# Mutating a nanobody against a bacterial cation diffusion facilitator family transporter

Target sequence (possibly a single domain): KLIASSGAALMDVSLPEEDRRQIEGFMRGCCGAEVKFHAIRTREAGSRRFVDFHMLVPGEWTVRHGHDVMEDLIDAMLAKWPDLRVMGHLEPADDPRSYEDLDV

Starting nanobody, numbered sequentially like the target: DVQLVESGGGLVQPGGSLRLSCAASESSSRILLMAWYRQGPGEQRELVAVILENGETIYADSVKGRFTISRDNAKNMVYLLMSNLRPEDTAVYYCNRFKREPWGQGTQVTVSS

Predicted structure:
Amino acid sequence: KLIASSGAALMDVSLPEEDRRQIEGFMRGCCGAEVKFHAIRTREAGSRRFVDFHMLVPGEWTVRHGHDVMEDLIDAMLAKWPDLRVMGHLEPADDPRSYEDLDV
Amino acid sequence: DVQLVESGGGLVQPGGSLRLSCAASESSSRILLMAWYRQGPGEQRELVAVILENGETIYADSVKGRFTISRDNAKNMVYLLMSNLRPEDTAVYYCNRFKREPWGQGTQVTVSS
Repeated sequence: KLIASSGAALMDVSLPEEDRRQIEGFMRGCCGAEVKFHAIRTREAGSRRFVDFHMLVPGEWTVRHGHDVMEDLIDAMLAKWPDLRVMGHLEPADDPRSYEDLDV
Repeated sequence: DVQLVESGGGLVQPGGSLRLSCAASESSSRILLMAWYRQGPGEQRELVAVILENGETIYADSVKGRFTISRDNAKNMVYLLMSNLRPEDTAVYYCNRFKREPWGQGTQVTVSS
């Protein structure tokens, strides 16, 4: 039945690489080098595009400051792409040194 | 620490224009992102325009087509050219790197006949 097939078309699909690159580039361009992003995930469902990200900020930042920066980034993303639904996860750069030694 | 100083506000008639300026008091590093915000009476501060180092700009819907953000890297200046001003544009305007404390004093824009 054609109605059932229409419902199945609402499954999540990852965004094309060009779209992901555009969104990631914008996010990194908005923030200074001291901000890192982990686990940026993108997907598309129906008429909306979803972005989920983890923002790692320097340990000397207050939680309030990190939160404000993240909210400004999300606001800027939504101003540029109104169809996005964005979820950010703020992570302090609390450094259990074993965790960051692998990348440095 | 970089101190940002806003100027250029004033009283203007509806339909008029103003150019706001944002000067860095000291900068030994590149300013990657600059933004203008505004705060009307009893309202929260809202993002108005963003300009990135690469020149890309983003505007709030309420000002798109009327406001232009620009920057002069040689002078460490960021500008907001406001045209076709409306009474609802009345606010204190602030510039900031990316919503970082502390905020400057701002510059008052009043649109009234």

All structures and outcomes here are model-based predictions, untested by experiment.

## E to D at position 56, I to A at 58, F to G at 98

With these mutations in CDR2 and CDR3, the binder is predicted to hold the target less firmly. Neither it nor the starting design docks convincingly, so contacts cannot say why. The starting design remains the incumbent.

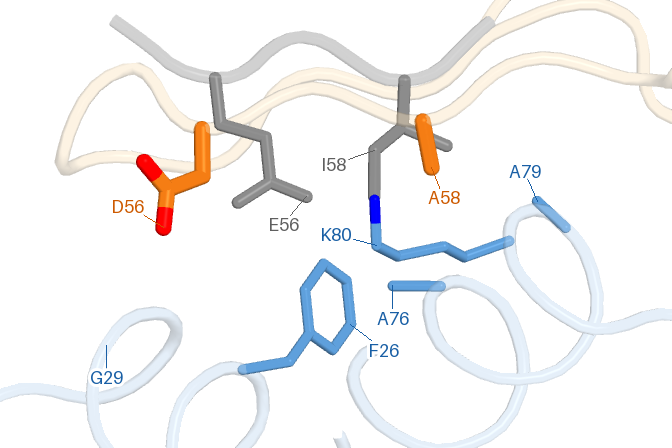
Binder positions 56 and 58 mutated near target F26 and K80, with old side chains gray, new ones orange and target residues blue. The close-ups each come from a single predicted structure, whose polar contacts are dashed; a bond that most other predictions lack is treated as absent in the text.

## L to N at position 32, I to A at 58

In our computational screen, this pair is predicted to strengthen binding. A defined pose emerges: binder A58 rests against target A79 and K80, while N32 in CDR1 brushes target G29, C31 and G32. A small alanine may let CDR2 approach the helix, though either mutation could be responsible. This candidate becomes the incumbent.

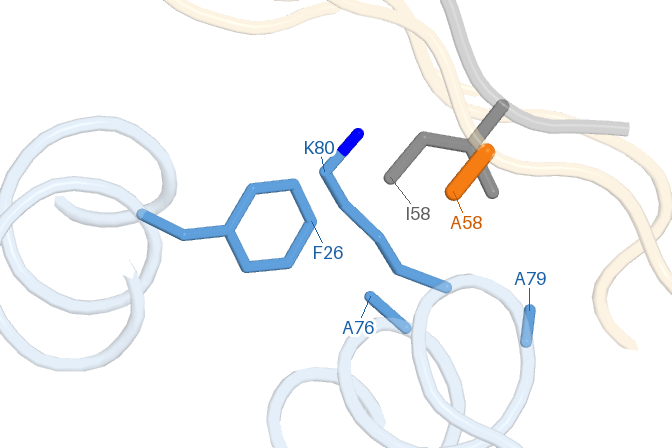
I to A at binder position 58, near target F26, A79 and K80.

## F to Y at position 98, K to R at 99

This CDR3 candidate is predicted to bind more loosely, and its pose becomes uncertain. In the incumbent, binder F98 nestles among target C30, C31, D72 and L73, with K99 against target D72. Both replacements are conservative but larger, so space may be tight.

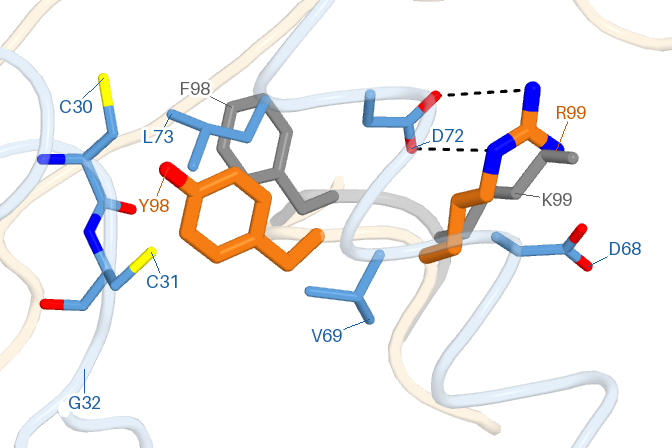
Y and R at binder positions 98 and 99, near target C30, C31 and D72.

## F to N at position 98

If F becomes N at position 98, predicted binding falls sharply. No reliable pose survives. A small polar amide probably cannot replace the ring that covers the target's cysteines and L73.

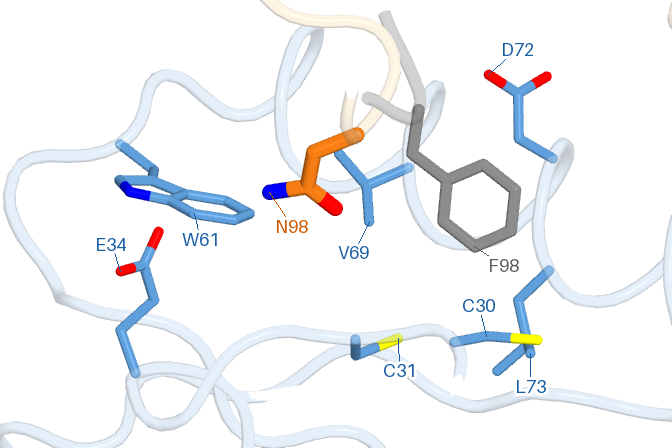
N at binder position 98, overlaid on the incumbent's pose near target C30, C31 and L73.

## N to G at position 32, L to D at 33, Y to D at 59

With these mutations, the modelled binder holds on much less firmly. Binder L33 lay against target C30, while N32 and Y59 made only glancing contact; now the docking is unresolved. Putting a charge in leucine's nonpolar spot is one plausible cause.

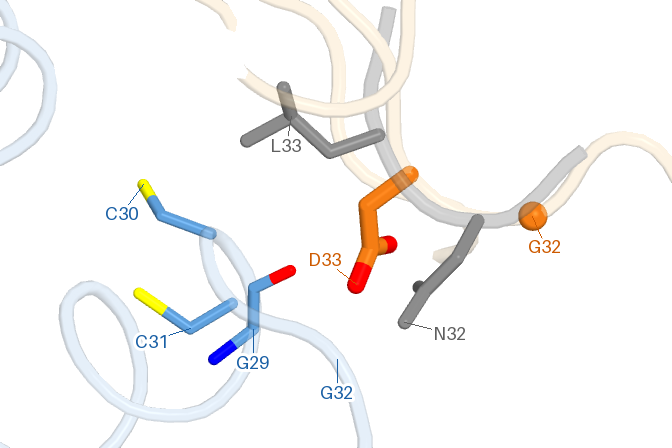
G and D at binder positions 32 and 33, near target G29 and C30.

## L to W at position 33, L to M at 52, F to M at 98

The screen predicts that this combination greatly weakens binding. All the original side chains meet target C30, and binder L52 in CDR2 also covers target F26 and G29. The replacements are hydrophobic too, yet the pose dissolves, suggesting that shape matters.

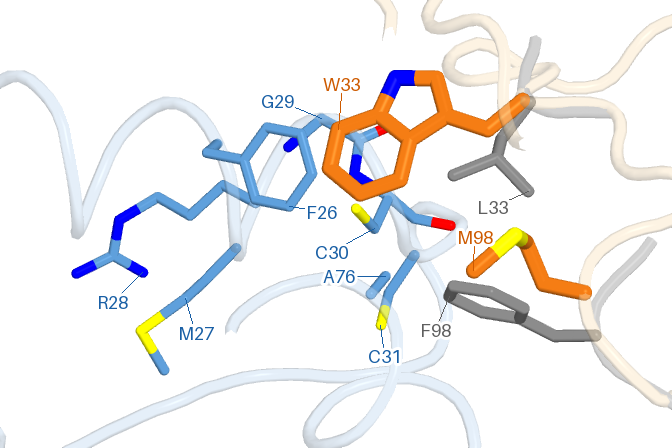
W and M at binder positions 33 and 98, overlaid on the incumbent's pose near target C30 and C31.

## F to P at position 98, K to S at 99

This candidate is expected to bind more loosely. It has no dependable placement on the target. Proline removes the binder's aromatic ring and constrains the backbone, while serine removes the long side chain beside target D72; their effects cannot be separated here.

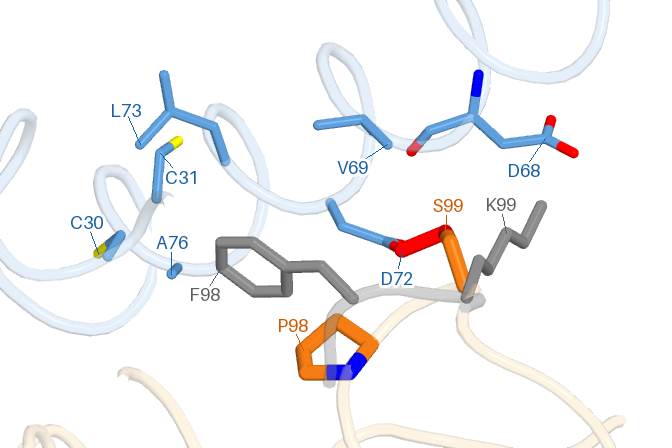
P and S at binder positions 98 and 99, near target C30, D72 and L73.

## R to N at position 30, E to D at 56, E to A at 101

If these mutations are applied, predicted binding goes up. Binder E56 merely leaned on target K80, whereas the shorter D56 forms a salt bridge with it. Binder positions 30 and 101 make no lasting contact before or after.

Elsewhere, binder A58 reaches target F26, and binder R100 meets target W61 and hydrogen-bonds to the backbone of target C31, while binder L47 leaves target D75. The salt bridge is an appealing explanation, but no candidate isolates it. All three mutations join the incumbent.

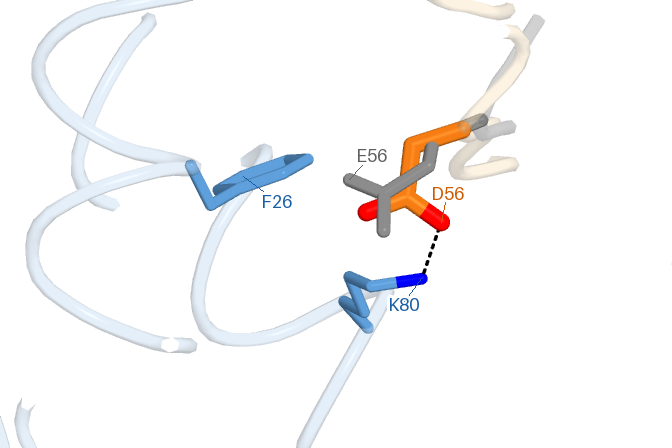
E to D at binder position 56, beside target F26 and K80.

## D to E at position 56, F to L at 98, K to Y at 99

With this set, the binder's predicted hold is weaker. Binder E56 keeps the bridge to target K80, but L98 retains only target C30 and D72, losing C31, L73 and A76. Binder Y99 trades lysine's salt bridge with target D72 for contacts with target V35, W61, V69 and the C31 backbone. Binder R100 loses target E34 and W61, and A58 loses target F26. The new contacts apparently fail to compensate.

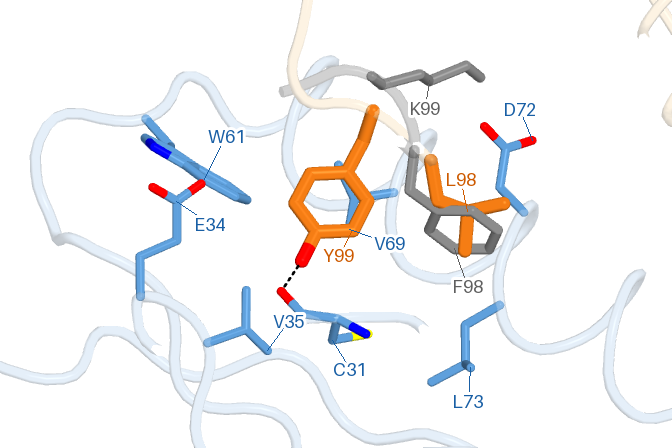
L and Y at binder positions 98 and 99, near target C31, W61 and D72.

## L to T at position 52, A to M at 58, K to H at 99

In the screen, these mutations are predicted to weaken binding considerably. Binder T52 keeps target F26 but no longer reaches G29 or C30. Binder M58 adds target A79, while H99 offers target D72 a hydrogen bond in place of a salt bridge. Binder D56 also loses its bridge to target K80, perhaps because methionine crowds that corner, and F98 loses target C31.

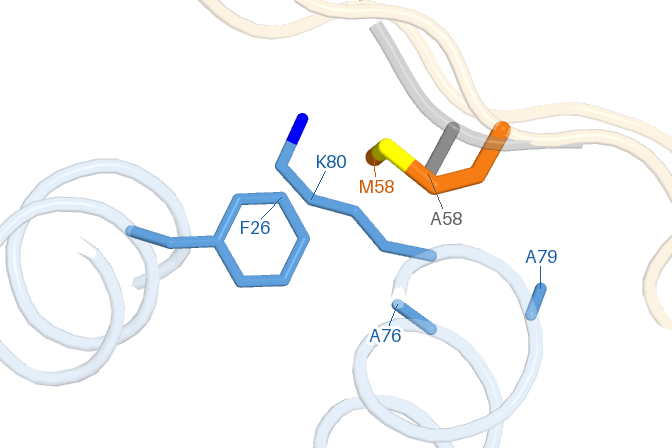
A to M at binder position 58, near target F26, A79 and K80.

## L to I at position 33

Changing L to I at position 33 gives looser predicted binding. Binder I33 still meets target C30 and adds D72, but the nanobody docks differently. Isoleucine branches closer to the backbone, which may disturb the fit despite similar chemistry.

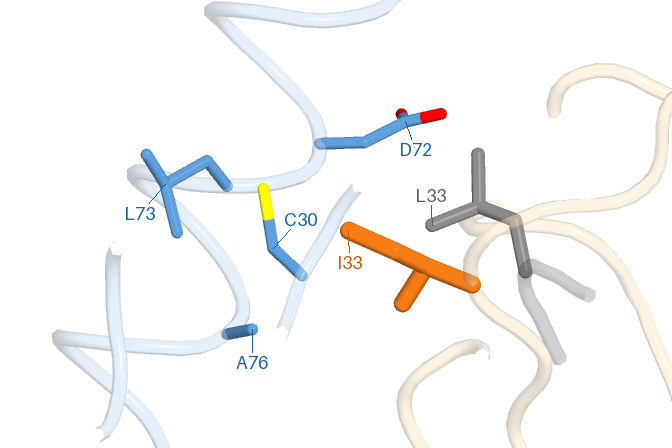
I at binder position 33 near target C30 and D72, with the old binder overlaid on the new pose.

## L to P at position 33, D to N at 56, F to W at 98

If these mutations are made, computed binding drops steeply. Binder P33 retains target C30, W98 loses target C31, and L47 regains target D75. Neutral N56 hydrogen-bonds to target K80 instead of pairing with its charge. These modest contact changes do not fully explain so large a decline.

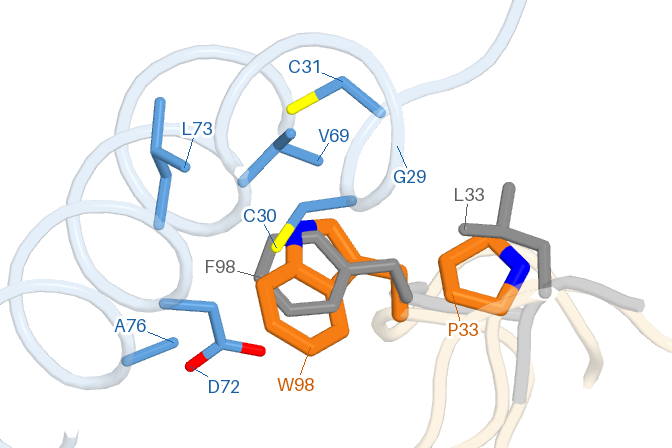
P and W at binder positions 33 and 98, near target C30, C31 and L73.

## L to Q at position 33, A to N at 58, F to H at 98

With these mutations, the binder is expected to hold far less firmly. The model can no longer place it reliably. Each makes a nonpolar binder side chain more polar, which probably suits the surface around target F26, C30 and L73 poorly.

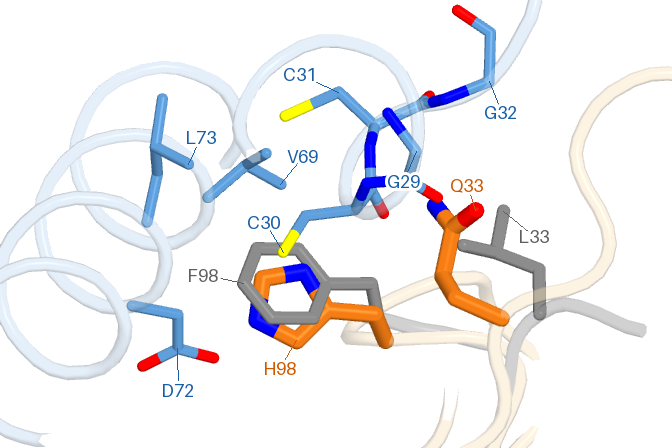
Q and H at binder positions 33 and 98, overlaid on the incumbent's pose near target C30 and L73.

## V to T at position 50, L to R at 52, F to W at 98

Our screen predicts much weaker binding for this candidate. Binder V50 only grazed target C30 and A76, so the charge at 52 and the bulk at 98 are likelier reasons why no clear pose remains.

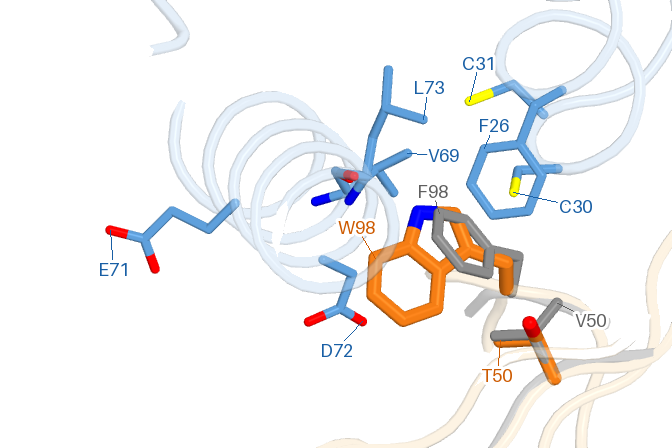
T and W at binder positions 50 and 98, overlaid on the incumbent's pose near target C30 and L73.

## D to Y at position 56

Changing D to Y at position 56 makes predicted binding far looser. The docking becomes uncertain. Tyrosine cannot form a salt bridge with target K80, and its ring may be hard to accommodate.

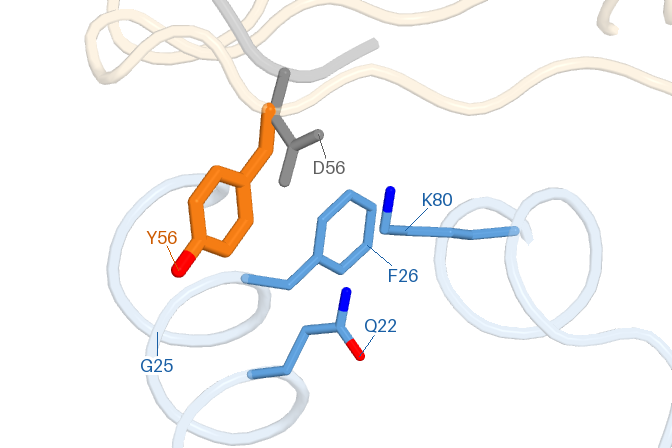
D to Y at binder position 56, near target F26 and K80.

## L to K at position 52

If L becomes K at position 52, modelled binding plunges. No stable placement is found. Leucine covered target F26, G29 and C30, an uncharged patch that offers lysine no acidic partner.

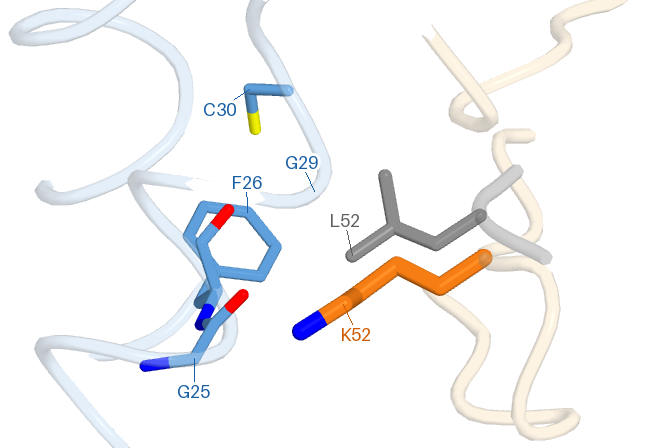
L to K at binder position 52, near target F26, G29 and C30.

## L to Y at position 52, D to R at 56, R to K at 100

With this trio, the predicted hold is much weaker. The pose is unresolved. Binder R56 would face the like-charged target K80, Y52 may crowd target F26, and K100 may not reproduce arginine's contacts with target C31, E34 and W61.

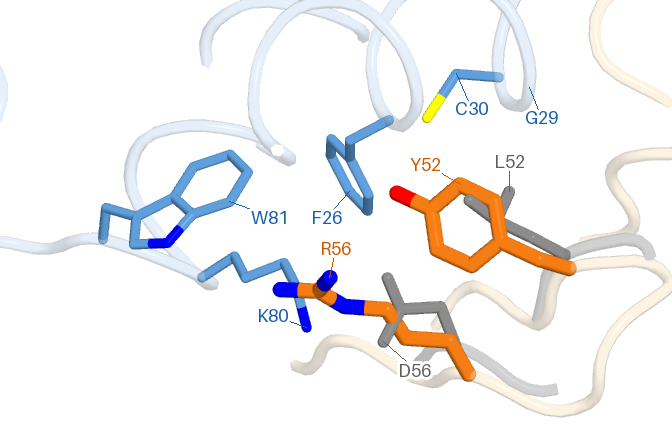
Y and R at binder positions 52 and 56, overlaid on the incumbent's pose near target F26 and K80.

## T to L at position 57, Y to F at 59

In the screen, this CDR2 pair is predicted to weaken binding greatly. Binder T57 made a backbone hydrogen bond to target K80, which L57 only skims. Binder position 59 brushes target A79 either way. Leucine has the same backbone groups, so the lost bond suggests a shifted loop.

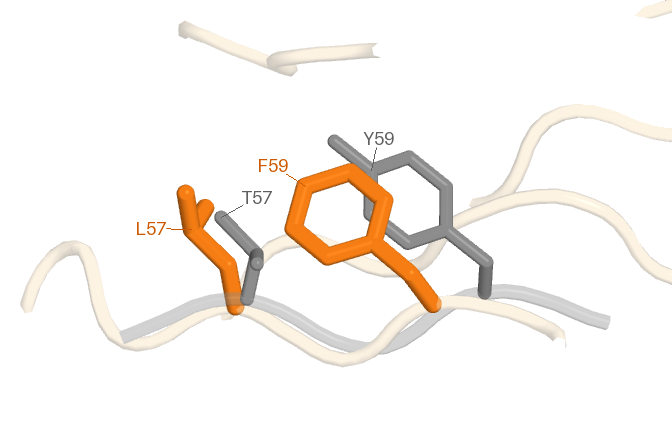
L and F at binder positions 57 and 59, with no target residue close enough to draw.

## K to S at position 99

Changing K to S at position 99 gives tighter predicted binding. Binder S99 gives up the salt bridge with target D72 but hydrogen-bonds to it through both side chain and backbone, staying against target D68. Binder N32 now hydrogen-bonds to the backbone of target G29 and C30, and L47 regains target D75. Binder L52, F98 and R100 respectively lose target C30, A76 and the C31 backbone bond.

Serine may let the loop settle closer. Its earlier pairing with proline at 98 probably masked the benefit. This candidate becomes the incumbent.

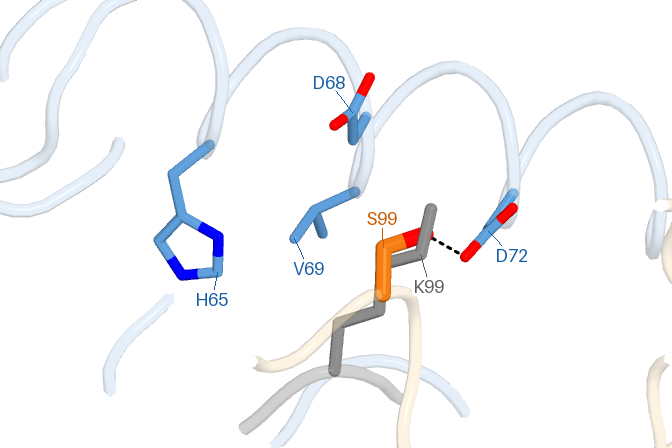
K to S at binder position 99, beside target D68 and D72.

## What this target wants from a binder

The best design carries N30, N32, D56, A58, S99 and A101, and is predicted to bind far better than the start, with a confidently modelled interface.

Final sequence: DVQLVESGGGLVQPGGSLRLSCAASESSSNINLMAWYRQGPGEQRELVAVILENGDTAYADSVKGRFTISRDNAKNMVYLLMSNLRPEDTAVYYCNRFSRAPWGQGTQVTVSS

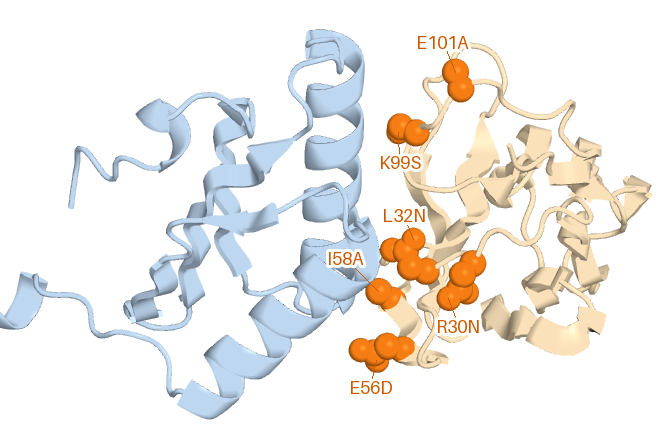
The final complex, with the target pale blue, the binder pale orange and mutated side chains as orange spheres.

The predictions favor a closely fitted nonpolar center: binder F98 against target C30, C31 and L73, L33 against target C30, and L52 over target F26 and G29. Binder A58 stays small beside target F26, A79 and K80, while L47 and V50 cover target A76.

Around this center, they favor matched polar partners. Binder D56 pairs with target K80 and R100 with target E34. Binder S99 and framework Y37 hydrogen-bond to target D72. Binder N32 and framework K64 engage the target's backbone, and the backbone of binder T57 bonds to target K80.

The models argue against a polar amide at binder position 98, positive charge at 52, a bulky neutral ring at 56, and even isoleucine at 33. Every candidate replacing F98, L33 or L52 fares worse, although most carry other mutations too. Beside target D72, they prefer serine's short-range hydrogen bonds to lysine's salt bridge.